Substitutions in a minibinder against Endonuclease I

The starting design is a helical minibinder of 82 residues that sits on Endonuclease I, from unclassified Gammaproteobacteria, using its first, second and fifth helices. Nothing here has been measured: the structures and all effects on binding are a model's predictions.

Target sequence: MKDKYLLLAFSCFILSFTPVFGDGPVPDYDLIAAQVFWDKLYPFGGWTLYCGYRFEHDRKIKATEPVSIEHIYPTSEIIKQLHCGNRMRCRDSGNKKFARMEADMHNMYPVWSALVTFRNGSRFGYIDGEHWRFEDCDIEWQGGILEPRPLARGNVARAMLYMHEHYGLTLEPETVKTMVQWNKEDPTSNQEIERNDQIEAIQGNRNPFIDDPARAEKLLRSTDR

Starting design: TLLDRLMKKKGGRKLTPEEIEFILNFVDLNQGFSPEQLEKIREALEKSPNTKEAYEAAKETIEALGFSTEPLFNVFIFILMQ

Computed backbone of the complex, before any changes:
Amino acid sequence: MKDKYLLLAFSCFILSFTPVFGDGPVPDYDLIAAQVFWDKLYPFGGWTLYCGYRFEHDRKIKATEPVSIEHIYPTSEIIKQLHCGNRMRCRDSGNKKFARMEADMHNMYPVWSALVTFRNGSRFGYIDGEHWRFEDCDIEWQGGILEPRPLARGNVARAMLYMHEHYGLTLEPETVKTMVQWNKEDPTSNQEIERNDQIEAIQGNRNPFIDDPARAEKLLRSTDR
Amino acid sequence: TLLDRLMKKKGGRKLTPEEIEFILNFVDLNQGFSPEQLEKIREALEKSPNTKEAYEAAKETIEALGFSTEPLFNVFIFILMQ
């Protein structure tokens, strides 16, 4: 319906042909990570996912602590599942799957840079007891398990489930159960819906787990508990 | 930064061989260094007498190779928070 324009454009200019299927451009992750992600989704700064810290357009918390892009489904796990070695080799082989997965903004969130490494090699889960390892940030890490604050859990869950469903990336059965529970505990917010709209405008697709709360539950039943 | 505070408290010790391997695997996964480039980074880490100097030497090495030092910053925070 939208964008129909168009062919009534009695004058128009010559349209660039975009292929209808199977042939979309390979995204440029370096451009997306350096500029597009920040300028389009966070033009006036925002709040970091794991800690809820305010950052400004300069990508700093309180003018000092850097903010980085976190891949919620980790790039290291994508590389392992694609068997392409490391980030450079994955890109160099013309691996279009990797390029699309790496650059998918539905999987990218701003986080306090200090926390980025804790995601690598960890799994999301619940941690018994209190382990406050990061100043006043309500995030826990223990034994290879990362438990984000309650207000981040829905965003994490919907990004993980999206990467699993959209690209066929694996999730362990226990991780699927946890993500479904986190989606239920932390329902979508208006800001998350607006982010979904903005990402759609840039890359052409939505995260359906944001739009349909029941979608996560259906995954749990189909993956057999 | 948090790294500055951690280095002040914990940066005086020498990195263990296990920590060096973890650092090298992490930065390689994120950047894709050649074996020769990894060996230069390893040498910078190994010959440094403490963690603070190891960070600075590795940072200079990675910069001279033309790569981002953001992965190195992140992994040193992880190491020092263990």

Near the binder's N-terminus, Leu2 rests on target Trp112, and Arg5 forms salt bridges with target Glu65 and Glu135. In helix 2, Phe26 lies against target Thr117 and Asn120, and Leu29 against target Ser76 and Ile79. Helix 5 lays Glu70, Phe73, Asn74, Ile77, Phe78 and Met81 along a surface centered on the target's Ser113 to Phe118 stretch. This design is the current lead at the outset.

Trial 1 is F78L. Of the current lead and this variant, the lead is the better predicted binder, so it stays. Binder Phe78 covers target Thr117 and Phe118, whereas the leucine variant cannot be placed reliably. The flat phenyl ring probably fits this patch in a way the smaller, branched side chain cannot.

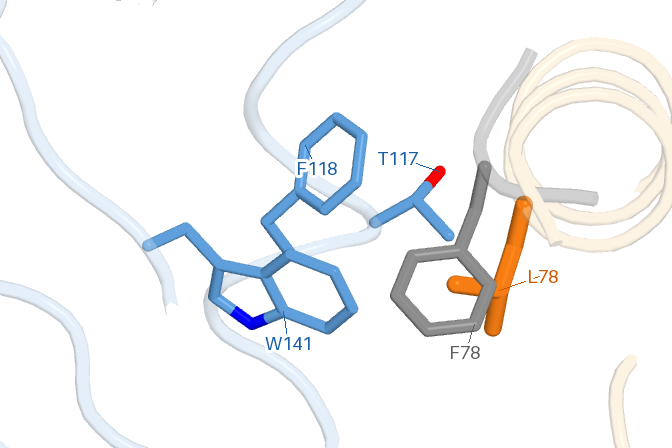
F78L beside target Thr117, Phe118 and Trp141, with the old side chain gray, the new one orange and target residues blue. The close-ups each come from a single predicted structure, whose polar contacts are dashed; the discussion ignores those that don't recur across predictions.

Trial 2 is D28W. With it in place, predicted binding stays about level, and the lead is unchanged. Asp28, in binder helix 2, only grazes target Asn86, and tryptophan merely brushes the same loop at Gly85 and Asn86. The large ring apparently finds nowhere to bury itself.

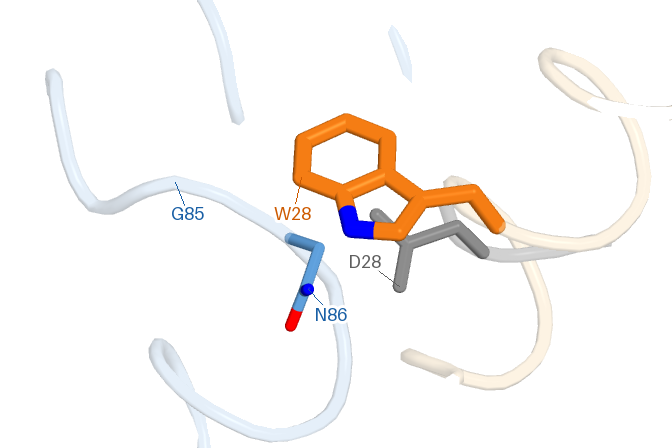
D28W with target Gly85 and Asn86.

Trial 3 introduces N74Q. Modelled binding is improved, and the variant becomes the current lead. In helix 5, Asn74 leans on target Ser113 and has a backbone hydrogen bond with Thr117. Glutamine keeps that bond, adds hydrogen bonds to target Ser68 and Ser113, and meets Val116. Its extra methylene likely brings the amide within reach of the serines.

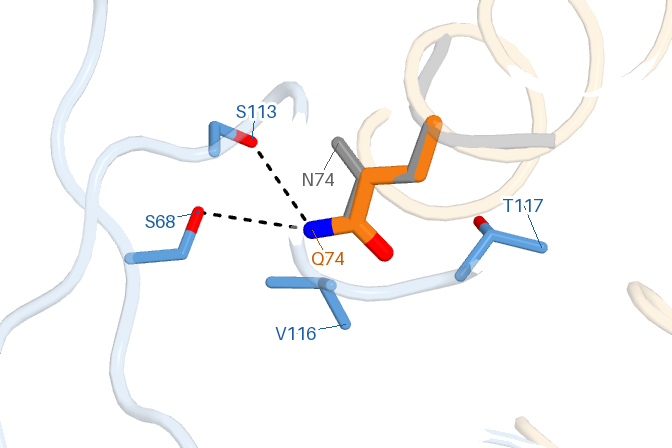
N74Q with target Ser68, Ser113, Val116 and Thr117.

Trial 4 is D28T. Of the two, the current lead is expected to bind far better, and it is retained. The binder's aspartate has only a glancing contact with target Asn86, yet threonine leaves the complex without a dependable arrangement. Since tryptophan is tolerated here, the contacts do not explain the loss.

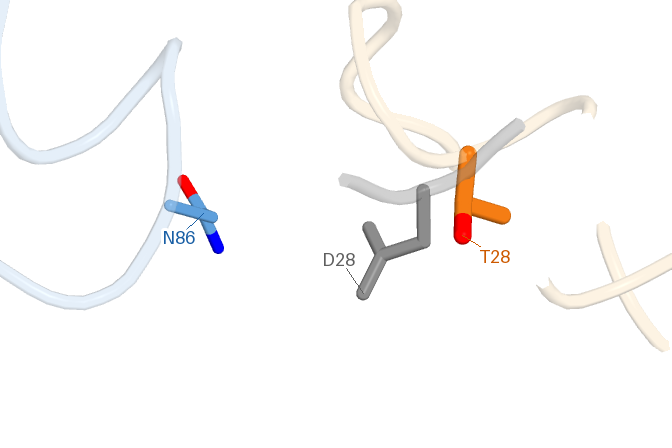
D28T with target Asn86.

Trial 5 pairs L29I with E70I. With both in place, predicted binding falls, and neither is kept. Binder Ile29 still meets target Ser76 and Ile79 and adds Asn86, but it lacks leucine's main-chain hydrogen bond with target Arg87. Binder Ile70 only skims target Ser68, to which glutamate was hydrogen bonded. Either missing bond could account for the decline.

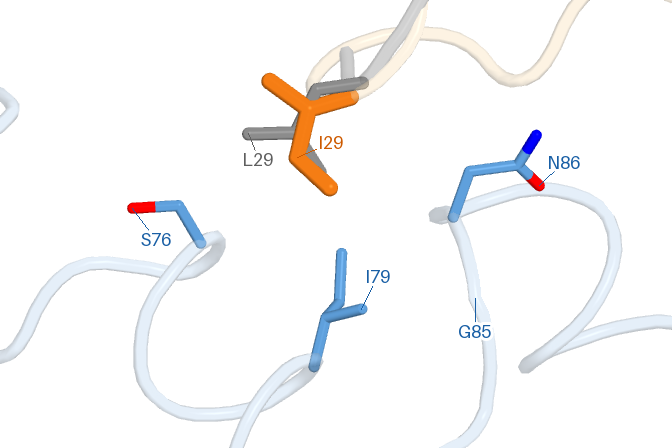
L29I with target Ser76, Ile79, Gly85 and Asn86.

Trial 6 introduces F73T and M81E. Computed binding is greatly weakened, so the lead stands. Binder Phe73 lies on target Pro66 and Ser113, and Met81 on target Phe118 and Phe134, while the variant has no trustworthy placement. Shrinking one nonpolar side chain and putting a charge beside two phenyl rings are both plausible costs, which this trial cannot separate.

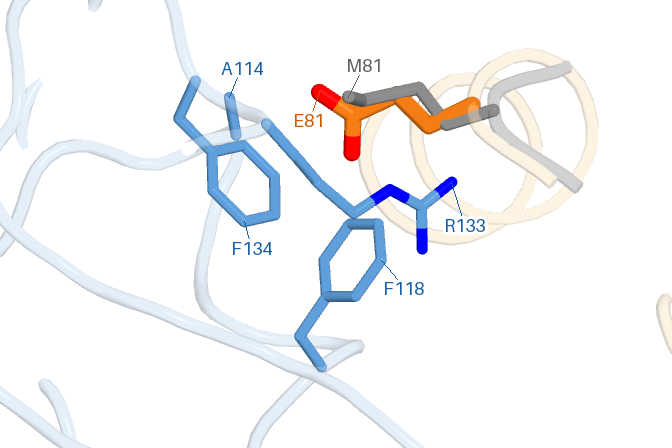
M81E, with the variant overlaid on the earlier design's pose, near target Ala114, Phe118, Arg133 and Phe134.

Trial 7 is V75D. The current lead is by far the better predicted binder of the two and remains in place. Val75, in binder helix 5, makes only faint contact with target Thr117, and the aspartate variant does not dock convincingly. So slight a contact explains little, though a carboxylate here might be costly to bury or might unsettle the helix.

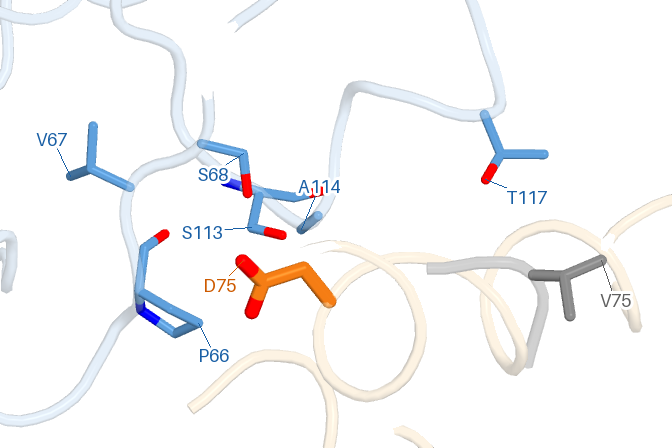
V75D, with the variant overlaid on the earlier design's pose, near target Pro66, Val67, Ser68, Ser113, Ala114 and Thr117.

Trial 8 combines F73V and M81Y. With these in place, modelled binding stays roughly level, and the pair is not adopted. Binder Val73 gives up the contacts with target Pro66 and Ser113. Binder Tyr81 keeps methionine's partners, Phe118 and Phe134, reaches Trp132, and hydrogen bonds to Glu135. Elsewhere, binder Leu2 and Gln82 pick up target Phe134 and Trp141 respectively, while Arg5 loses its salt bridge to target Glu65. The gains and losses may simply cancel.

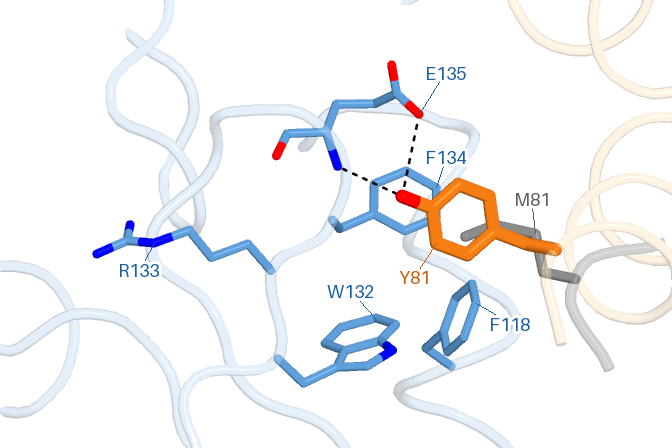
M81Y with target Phe118, Trp132, Arg133, Phe134 and Glu135.

In trial 9, when F26Y is introduced, predicted binding is improved, and the substitution is carried forward. This ring in binder helix 2 still rests on target Thr117 and Asn120, and now also hydrogen bonds to Thr117. The added hydroxyl seems to suit a polar patch while preserving the existing fit.

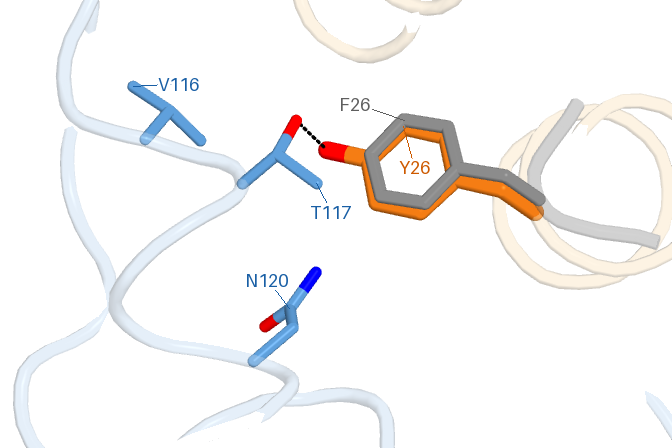
F26Y with target Val116, Thr117 and Asn120.

Trial 10 makes S34T in a binder loop and E39A in helix 3. Of the two designs, the variant is the better predicted binder, and it takes over as the current lead. Neither position holds a lasting contact with the target before or after, so the interface offers no direct explanation.

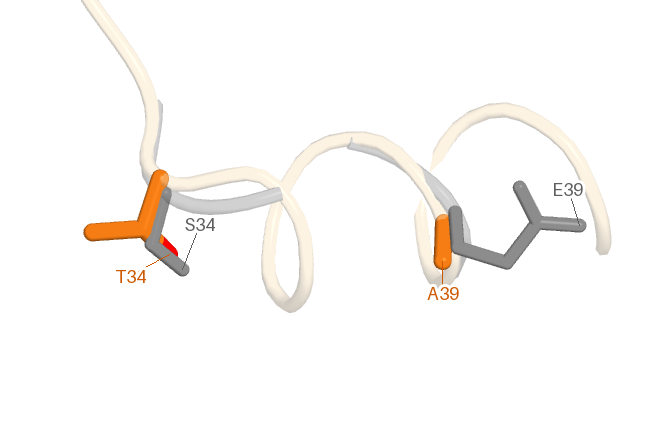
S34T and E39A, with no target residue near enough to draw.

Trial 11 pairs L29E with F78H. With both in place, computed binding falls sharply, and the pair is dropped. Binder Glu29 loses leucine's close fit on target Ser76 and Ile79 and its main-chain bond with Arg87. Binder His78 hydrogen bonds to target Thr117 and stays on Phe118, but misses Trp141, which Phe78 reaches in the lead. Hydrogen bonds also vanish from binder Tyr26 and Gln74 to target Thr117, and from binder Asp28 to target Asn86, a bond the lead has by now. Polar groups at these nonpolar positions may disturb the wider interface.

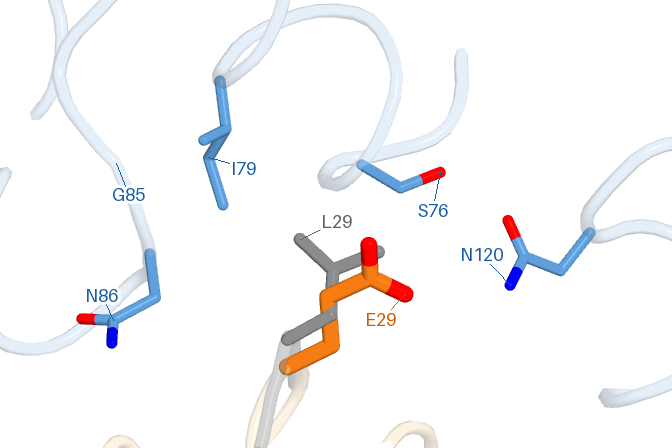
L29E with target Ser76, Ile79, Gly85, Asn86 and Asn120.

Trial 12 introduces D28N and F73R. Predicted binding is severely weakened, and the lead is kept. Binder Asp28 bonds to target Asn86 and Phe73 covers target Pro66 and Ser113, but no reliable complex emerges for the variant. A flexible, charged arginine may be a poor replacement for a ring against proline, although the lost charge at position 28 could also matter.

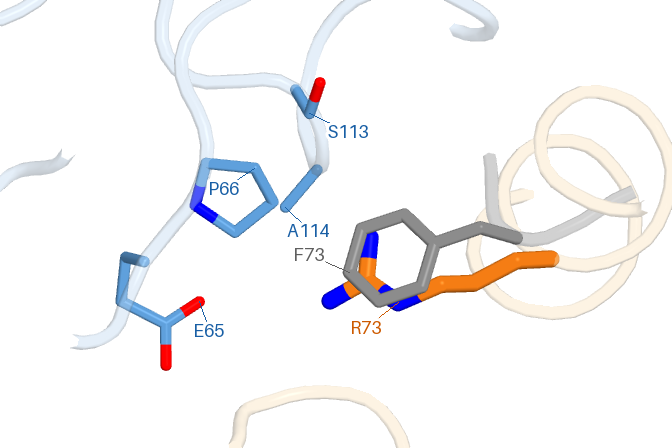
F73R with target Glu65, Pro66, Ser113 and Ala114.

Trial 13 makes Q31I and I79V in the binder. Between the current lead and this variant, the variant is expected to bind better, and it becomes the lead. Position 31 only brushes target Arg87 and Met88 with either side chain, and binder position 79 has no persistent target contact. Binder Glu70 even loses its hydrogen bond to target Ser68, so the contacts leave the gain unexplained.

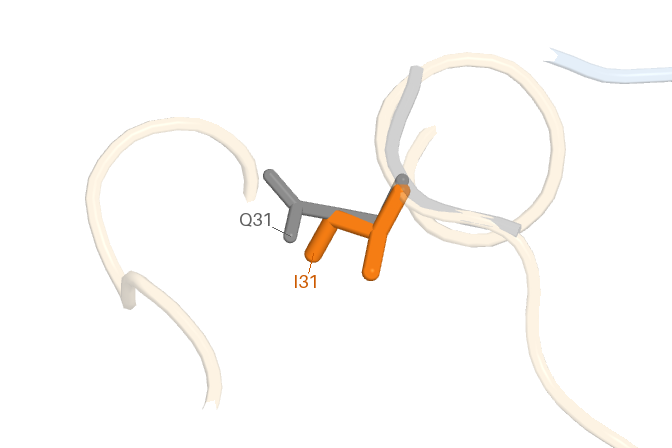
Q31I, with no target residue near enough to draw.

Trial 14 pairs R5F with F78Y. With these in place, modelled binding falls, and both are discarded. Binder Phe5 forfeits arginine's salt bridges to target Glu65 and Glu135 and finds no stable partner. Binder Tyr78 stays on target Thr117 and Phe118 but loses Trp141. The missing charge pairing, the altered ring fit or both may be responsible.

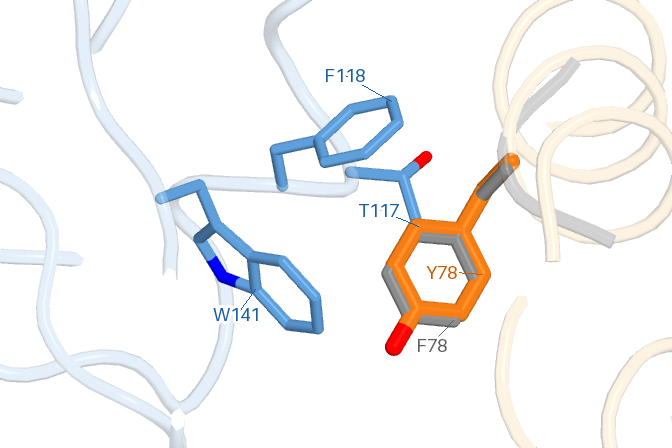
F78Y with target Thr117, Phe118 and Trp141.

In trial 15, when L2F, P71E and F73Y are introduced, predicted binding is improved, and all are kept. Binder Phe2 retains leucine's backbone hydrogen bond with target Glu65 and its contact with Trp112, and extends to Ala114 and Glu135. Binder Glu71 lightly touches target Arg87, whereas proline had no regular partner. Binder Tyr73 sits on target Pro66 and Ser113 as phenylalanine did. Broader packing at position 2 is a plausible contributor, but no substitution is isolated.

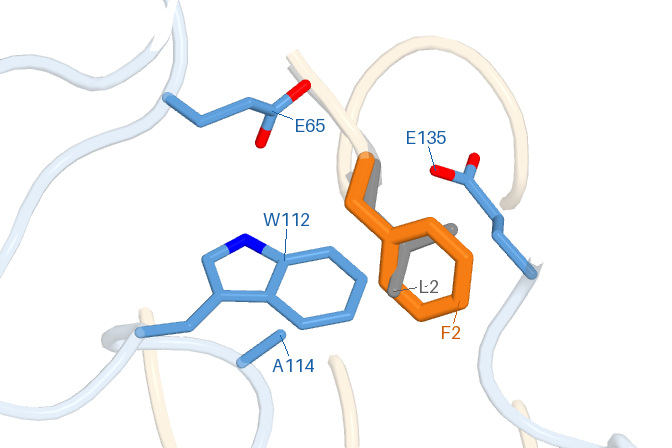
L2F with target Glu65, Trp112, Ala114 and Glu135.

This variant is the best design overall, carrying L2F, F26Y, Q31I, S34T, E39A, P71E, F73Y, N74Q and I79V. It is predicted to bind far better than the start, through a confidently modelled interface. In it, binder Glu70 again bonds to target Ser68, and binder Ile31 shares a main-chain hydrogen bond with target Met88.

Final design: TFLDRLMKKKGGRKLTPEEIEFILNYVDLNIGFTPEQLAKIREALEKSPNTKEAYEAAKETIEALGFSTEELYQVFIFVLMQ

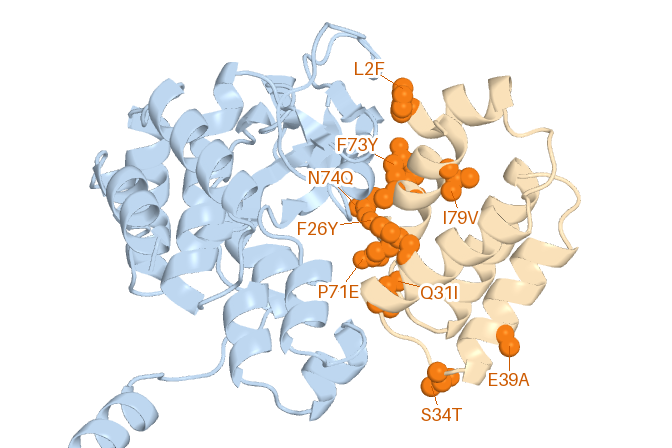
The whole final complex, with the target pale blue, the binder pale orange and side chains that differ from the start as orange spheres.

The predictions favor a binder that surrounds target Thr117 with both packing and hydrogen bonds. The clearest evidence, from single substitutions, supports glutamine at binder position 74, tyrosine at 26 and phenylalanine at 78. Combined substitutions suggest, less firmly, leucine at 29 against target Ile79, aromatic rings at 73 over target Pro66 and at 2 beside target Trp112, arginine at 5 for the target's glutamates, and a large uncharged side chain at 81 against target Phe118 and Phe134. The predictions argue against leucine at 78, threonine at 28 and aspartate at 75, and more tentatively against charges at 29, 73 and 81 or more polar rings at 78.